# Designing a minibinder for a TSR2 homolog

The target is the pre-rRNA-processing protein TSR2 homolog from Strongyloidea.

Target sequence: MASETVYPQEWKQVVDRVIVSWSGYQLGVDFSSGGPETLAKDEWFKEVVAEYIFTARGLKAEDLEDWLNNVLYTEFNLILEDDSVYPTAVFFLEALGYV

Starting binder sequence: SEAAIEARVKKAALDVAERLKGASSDEKRAIRKAFYAFGRSVEAEDPEAGRRVIRKYSRLLAEGRLSASSSSSSSSSASAGESMFEEYKRRRQ

In silico complex, binder last:
């Protein structure tokens, strides 16, 4: 884990809560998981999401949706079929405005 | 060859970038699904080179860094097709 982060702990806590409550993501991880690497990727996902959203400039919900889909596809071999990625992206950006 | 794979994948990714412009939500989903299916087929043809190239262009496409006029050869982990998770693990070691 990086010794210092560019985002406040308050933001990380928000991101963690959103991801933990993201049922499509959690279910997909559970079914695509067979070992310890998936758990490590889950912890990493929370960190990389927090960092990316906090540091990006001019990030729109569609941009974040595309970025999330890419991470899920290339790292988790996961394509969510419940159409939840866009509303989750909207929620992240809305939440960022209150941090 | 990896060069041939890269040319095919780059062309497909540029086409996706254009088709996503002005697309409805349903159209965007279909376009992304088709690109991911294409990526699976490329990976099946050449698991190592195909996966590396697909990872590279999928990330460039998602980050809005893909354009036909890009001639930059500047190296970065995204341009090299490195796994974001492997990048993270390397930084922690």
């Amino acid at each position: 884990m990086a010794s210092e982060t560019v985002y406040p702990q308050e933001w990380k806590q928000v991101v963690d809560r959103v991801i933990v409550s993201w049922s499509g993501y959690q279910l997909g991880v559970d079914f695509s998981s067979g070992g310890p690497e998936t758990l490590a990727k889950d912890e990493w996902f929370k960190e990389v999401v927090a960092e990316y959203i906090f540091t990006a400039r001019g990030l729109k919900a569609e941009d974040l949706e595309d970025w999330l889909n890419n991470v899920l596809y290339t790292e988790f071999n996961l394509i969510l079929e419940d159409d939840s990625v866009y509303p989750t992206a909207v929620f992240f950006l809305e939440a960022l405005g209150y941090v | 060859s990896e060069a041939a794979i890269e040319a095919r994948v780059k062309k497909a990714a540029l086409d996706v970038a254009e088709r996503l412009k002005g697309a409805s939500s349903d159209e965007k989903r279909a376009i992304r699904k088709a690109f991911y299916a294409f990526g699976r087929s490329v990976e099946a043809e050449d698991p190592e080179a195909g996966r590396r190239v697909i990872r590279k262009y999928s990330r460039l496409l998602a980050e809005g860094r893909l354009s036909a006029s890009s001639s930059s050869s500047s190296s970065s982990s995204a341009s090299a097709g490195e796994s974001m998770f492997e990048e993270y693990k390397r930084r922690r070691q």

Nothing here was measured in a lab: all structures and effects on binding are computed predictions.

## Aromatic contacts and their neighbors

Step 1. Binder R32 forms salt bridges with target E65 and D66, Y36 rests on target Y73 and I79, and M84 on target W44, W67 and V71. Is making R32M, Y36W and M84H bad news for predicted binding?

Result: Yes, very bad news. No reliable pose emerges, so the starting design remains the parent sequence. Losing a positive charge and putting polar histidine against a hydrophobic patch could both contribute.

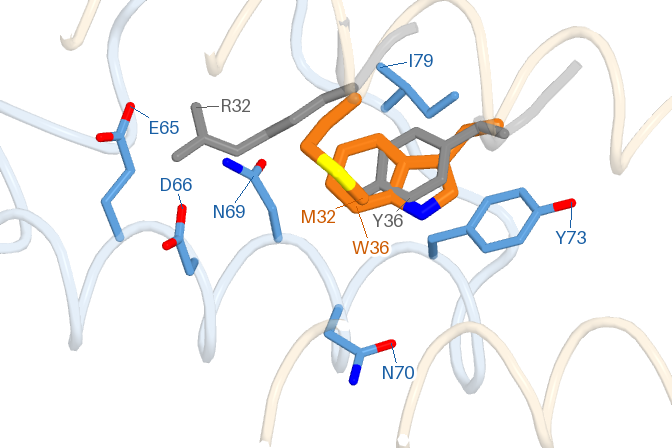
Y36W and R32M near target E65, D66, Y73 and I79, with old side chains gray, new ones orange and target residues blue. Only one of the repeated predictions is pictured each time, with dashes for its possible hydrogen bonds; the text counts only contacts that most of the models share.

Step 2. In binder helix 4, F85 lies against target E37, A40, K41 and W44, E86 sits near the like-charged target E37, and R92 has no steady partner. Do F85N, E86R and R92Q reduce predicted affinity?

Result: Yes, sharply, and the complex cannot be modelled with confidence. Any relief of charge repulsion is probably outweighed by losing the aromatic ring.

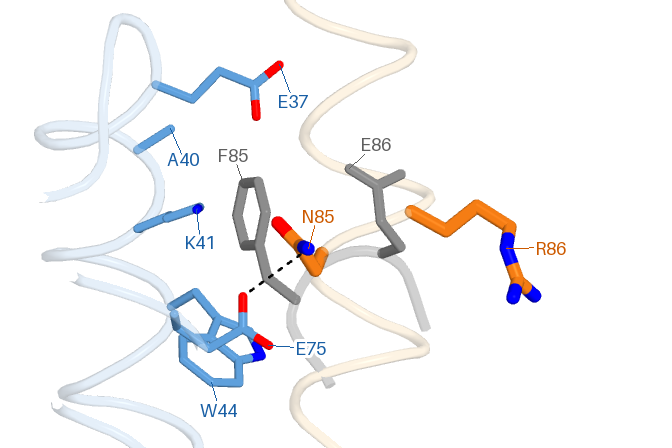
F85N and E86R near target E37, A40, K41 and W44.

Step 3. Binder G39 grazes target Y73, R40 leans on it while hydrogen-bonding to target N77, and F85 covers the target's W44 patch. How is predicted binding affected by G39V, R40T and F85V?

Result: Very negatively, with no dependable pose. All three new residues are beta-branched, which helices tend to disfavor, and valine may be too small to replace F85.

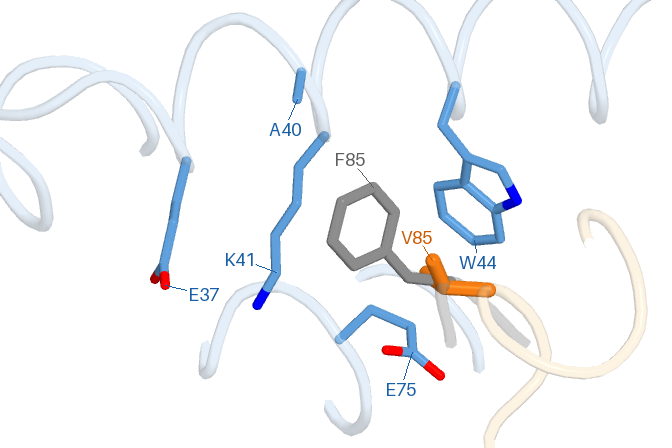
F85V near target E37, A40, K41 and W44.

## The face toward target N70 and Y73

Step 4. Binder R40 meets target Y73 and N77, A62 touches target N70, and S83, in a loop, hydrogen-bonds to target E75. True or false: R40K, A62L and S83N would boost predicted affinity.

Result: False; it drops steeply and the placement becomes uncertain. Altered hydrogen bonding at 40 or 83 may be responsible, but no mutation is isolated.

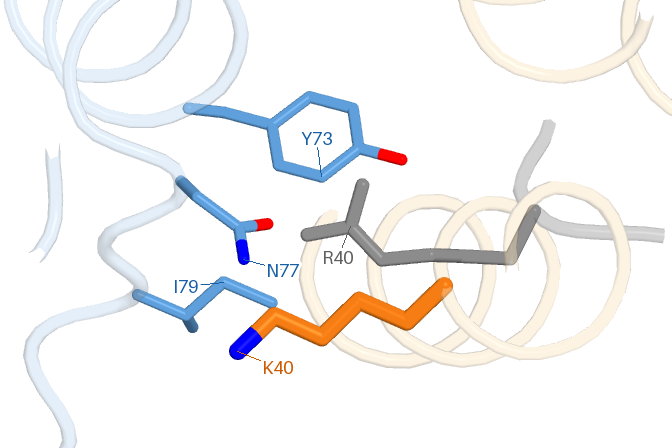
R40K near target Y73, N77 and I79.

Step 5. Binder Y36 sits on target Y73 and I79, while R59 has a backbone hydrogen bond with target N70. Are Y36L and R59Q bad news for modelled binding?

Result: Yes, it is far worse, with no trustworthy pose. A backbone bond can survive a side-chain change, so the lost tyrosine is the likelier cause.

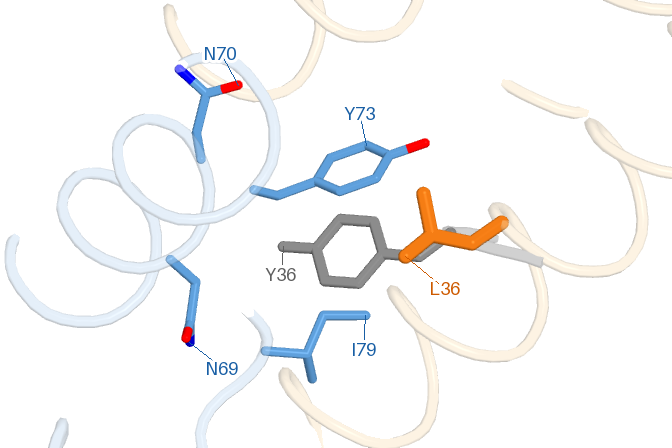
Y36L, overlaid on the parent's pose, near target N69, N70, Y73 and I79.

Step 6. Binder R29 and E63 only brush target D83 and W67, respectively, and Y36 lies on target Y73 and I79. Do R29P, Y36R and E63P reduce expected affinity?

Result: Yes, greatly, and no clear binding mode remains. Prolines may disrupt helices 2 and 3, confounding any effect of replacing the tyrosine.

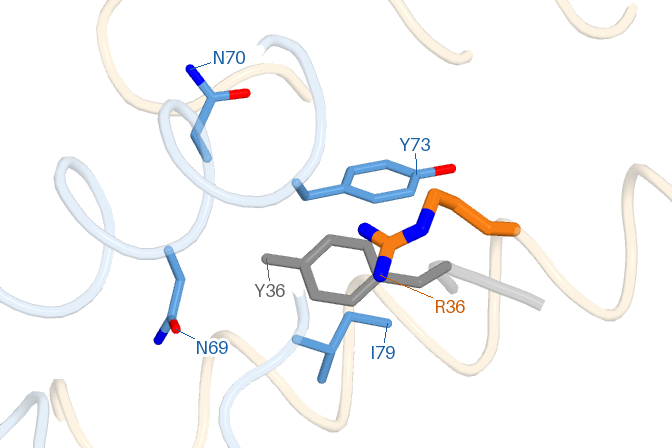
Y36R, overlaid on the parent's pose, near target N69, N70, Y73 and I79.

Step 7. Binder R29 and E63 make only glancing contacts, whereas R40 engages target Y73 and N77. How is computed binding affected by R29Q, R40H and E63Q?

Result: Very negatively; the binder finds no convincing placement. Histidine's short, rigid side chain may be poorly placed to bond with target N77.

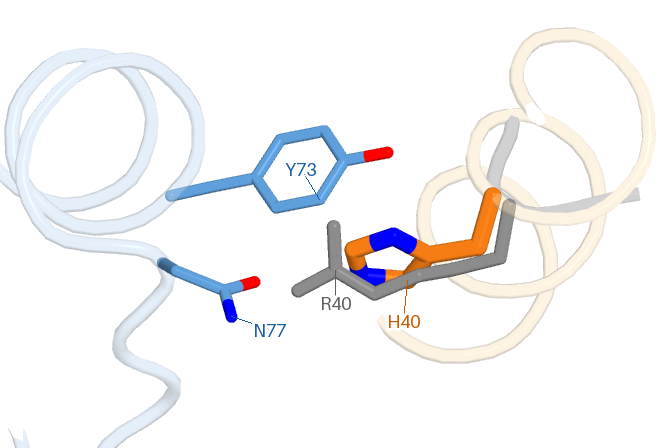
R40H, overlaid on the parent's pose, near target Y73 and N77.

Step 8. Binder A62 touches target N70, while R29 and E63 skim target D83 and W67. True or false: R29V, A62Y and E63S would boost predicted affinity.

Result: False; it falls a long way, again without a reliable pose. Tyrosine may be too bulky at 62, though the other mutations could matter too.

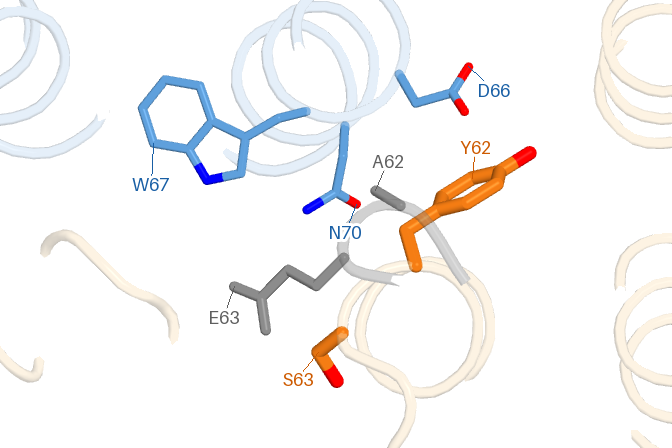
A62Y and E63S near target D66, W67 and N70.

Step 9. Binder S25 has no steady contact, A62 touches target N70, and Y88 rests on target W44 and E47, hydrogen-bonding to the latter. Are S25Q, A62L and Y88W bad news for predicted binding?

Result: No, they are very good news, and this becomes the parent sequence. Q25 reaches target E62, L62 spreads across target D66, W67 and N70, and W88 keeps the tyrosine's contacts. Binder R55 also gains a salt bridge to target E75. Fuller packing probably helps, although A62L also appeared in step 4 and cannot be credited alone.

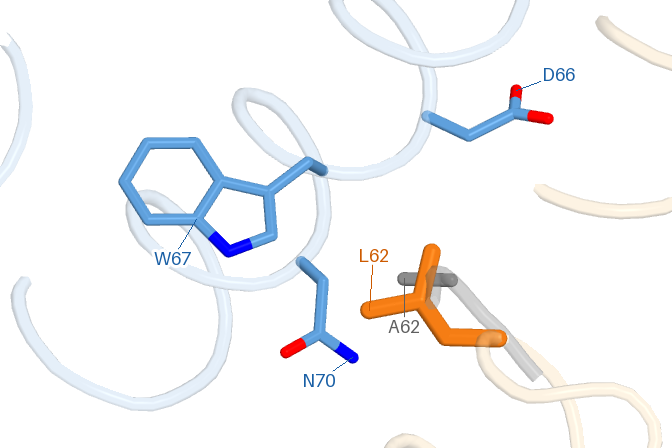
A62L near target D66, W67 and N70.

Step 10. In binder helix 3, I54 touches target Y73, R55 holds target T74 and E75, and L62 covers target D66, W67 and N70. Do I54M, R55E and L62M reduce modelled affinity?

Result: Yes, by a wide margin. M54 still meets target Y73, but E55 loses the salt bridge and hydrogen bond, and M62 loses target W67. Reversing the charge beside target E75 is a likely cause.

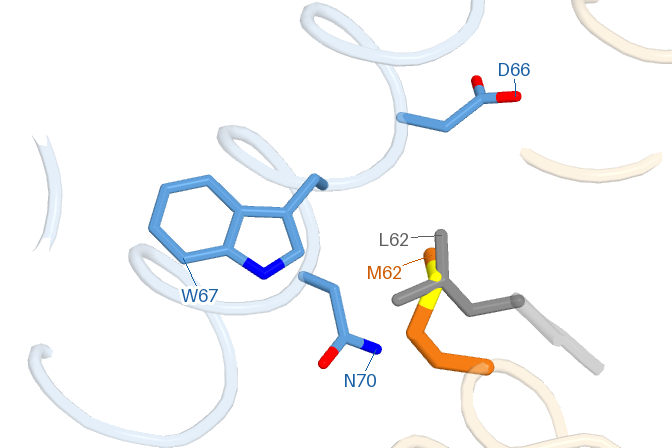
L62M near target D66, W67 and N70.

Step 11. Binder S58 has a backbone hydrogen bond with target N70, R59 now only grazes that residue, and K89 pairs with target E37. How is predicted binding affected by S58Q, R59Y and K89N?

Result: Very negatively, leaving the pose unresolved. Glutamine may crowd a spot suited to serine, and asparagine cannot keep the salt bridge.

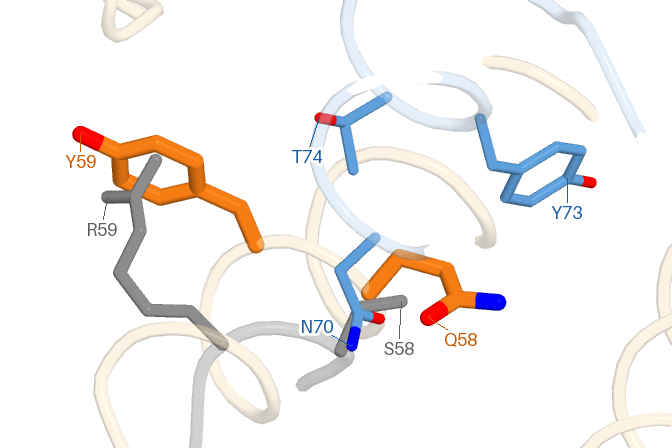
S58Q and R59Y near target N70, Y73 and T74.

## Helix 2 and the W44 patch

Step 12. Binder Q25 touches target E62, Y36 lies across target N69, Y73 and I79, and F85 covers the target's W44 patch. True or false: Q25N, Y36L and F85L would boost expected affinity.

Result: False; it plunges, and no credible pose is found. Leucine is hydrophobic but probably cannot replace a broad, flat ring at one or both sites.

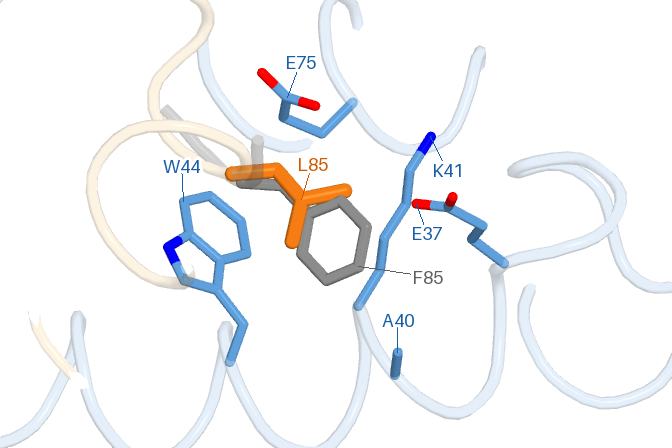
F85L near target E37, A40, K41 and W44.

Step 13. Binder R29 now forms a salt bridge with target E65, as K33 does with target E81, and G39 skims target Y73. Are R29V, K33R and G39V bad news for computed binding?

Result: Yes, it is much worse, with no settled pose. K33R keeps its charge, so suspicion falls on the valines, which remove a charge at 29 and add bulk at 39.

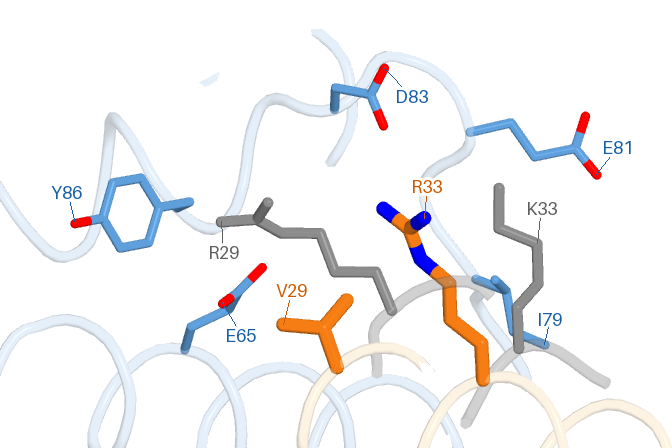
R29V and K33R near target E65, I79 and E81.

Step 14. Binder A37 has no steady partner, and F85 contacts target E37, A40, K41 and W44. Do A37M and F85A reduce predicted affinity?

Result: Yes, severely. M37 reaches target I79, but A85 packs only against target W44, with a backbone bond to target E75. Binder R55 also loses its salt bridge. The new contacts apparently cannot make up for the missing ring.

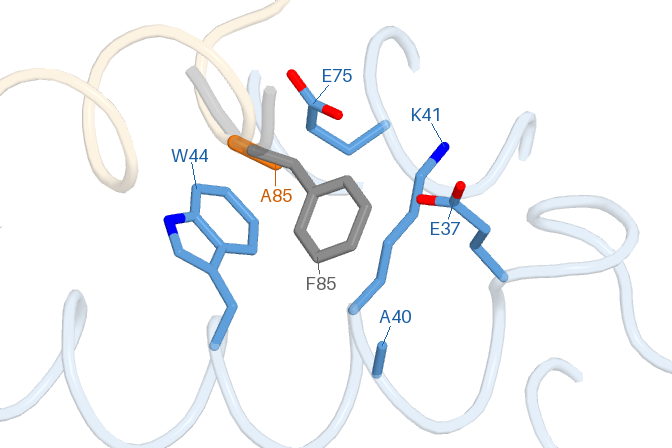
F85A near target E37, A40, K41 and W44.

Step 15. Binder I54 rests on target Y73, and R92 now pairs with target E43. How is modelled binding affected by I54L and R92T?

Result: It isn't, really, and the parent sequence stays. L54 keeps the packing, while T92 has no steady partner and binder W88 loses target E47. These contacts near the binder's end seem dispensable here.

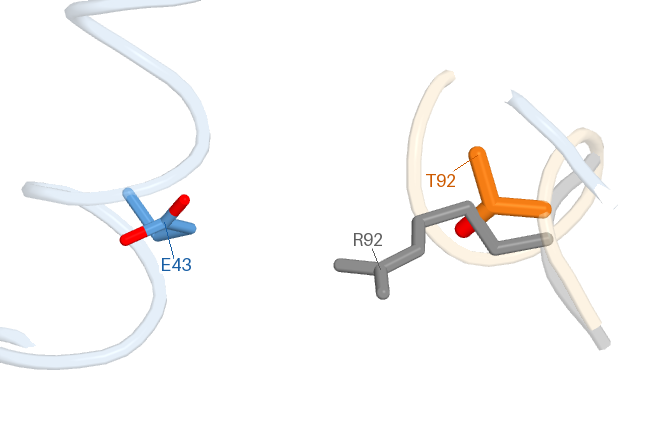
R92T near target E43.

Step 16. Binder Q25 meets target E62, Y36 covers target N69, Y73 and I79, and R40 hydrogen-bonds to target Y73 and N77. True or false: Q25E, Y36G and R40K would boost predicted affinity.

Result: False; it goes far down, with no reliable placement. Glycine removes the ring and may loosen the helix, while E25 could repel target E62.

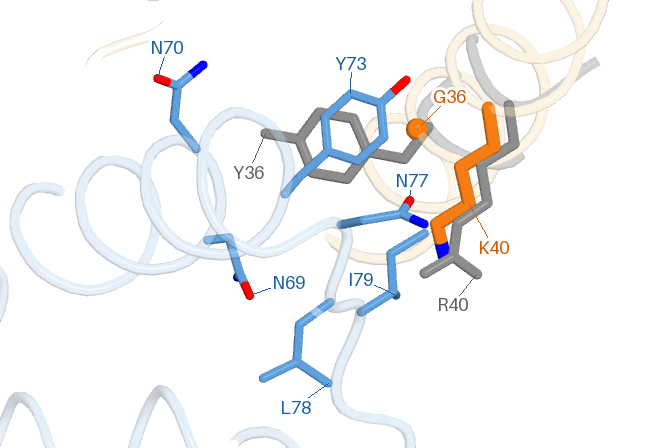
R40K and Y36G, overlaid on the parent's pose, near target N69, Y73, N77 and I79.

## The target loop from N77 to E81

Step 17. Binder A37 lacks a steady contact, while F85 lies on target E37, A40, K41 and W44. Are A37R and F85Y bad news for expected binding?

Result: No, they are good news, giving a new parent sequence. R37 forms a salt bridge with target E81, and Y85 keeps the ring's packing while hydrogen-bonding to target E37. Either added link to an acidic residue could explain the gain.

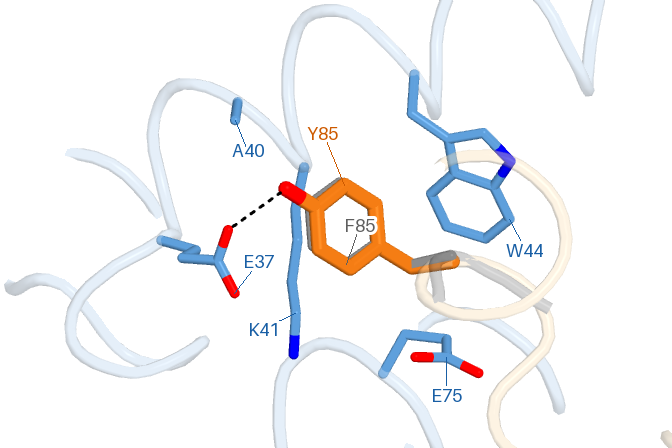
F85Y near target E37, A40, K41 and W44.

Step 18. Binder R40 hydrogen-bonds to target N77 and touches target I79, I54 meets target Y73, and E63 has no steady partner. Do R40Q, I54M and E63D reduce predicted affinity?

Result: No, they raise it, and this becomes the parent sequence. Q40 keeps target I79 and the side-chain bond to N77, M54 stays on target Y73, and D63 remains unpaired. These contacts do not explain the gain, but new hydrogen bonds from binder Y36 to target N70 and binder E43 to target Y73 may.

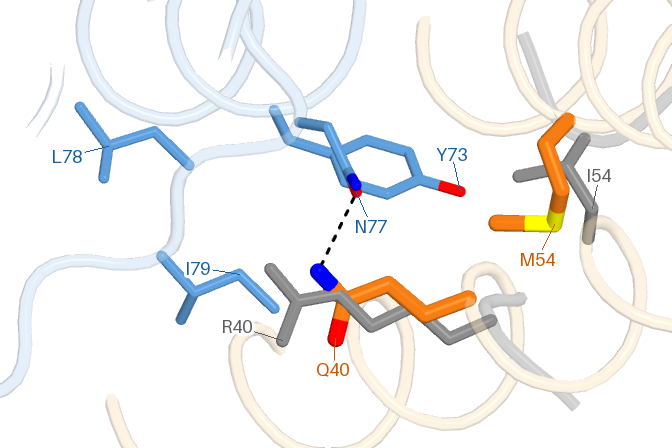
R40Q and I54M near target Y73, N77 and I79.

Step 19. Binder K33 touches target I79 and pairs with target E81, while binder E43 hydrogen-bonds to target Y73. How is computed binding affected by K33F and E43Q?

Result: Hardly at all, so the parent sequence stays. F33 lies across target N69, I79, L80 and E81, and Q43 bonds to target Y73 and N77. The added contacts may simply offset the lost salt bridge.

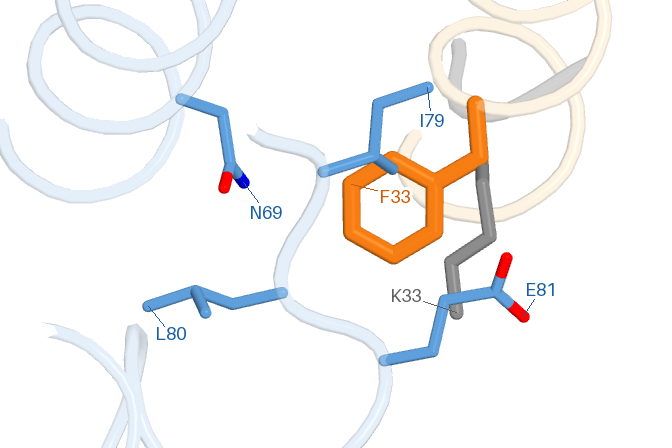
K33F near target N69, I79, L80 and E81.

## What this target wants from a binder

The best design comes from step 18 and carries S25Q, A37R, R40Q, I54M, A62L, E63D, F85Y and Y88W. It is predicted to bind far better than the start, with a confidently modelled interface.

Final binder sequence: SEAAIEARVKKAALDVAERLKGASQDEKRAIRKAFYRFGQSVEAEDPEAGRRVMRKYSRLLLDGRLSASSSSSSSSSASAGESMYEEWKRRRQ

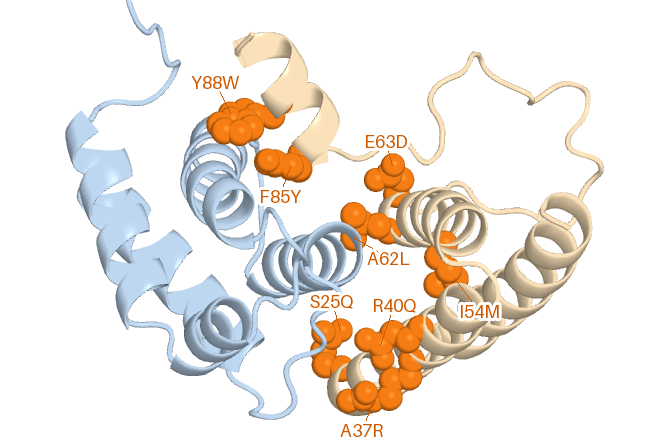
The whole final complex, with the target pale blue, the binder pale orange and side chains that differ from the start as orange spheres.

The predictions favor tyrosine at binder 36, against target Y73 and I79, and aromatic rings at 85 and 88, with M84 alongside, over target W44. Leucine suits binder 62, beside target W67, while 54 accepts isoleucine, leucine or methionine against target Y73.

Around this packing, the models favor positive side chains at binder 29, 32, 37, 55 and 89, facing target E65, D66, E81, E75 and E37, respectively. Glutamine or arginine at binder 40 bonds to target N77, and serines at 58 and 83 bond to target N70 and E75. Binder 33 and 92 appear more forgiving.

Because mutations always came in groups, each preference is an inference. The predictions argue against replacing Y36, losing the ring at 85, placing acids opposite the target's acids at binder 25 or 55, and putting proline or valine into the contacting helices.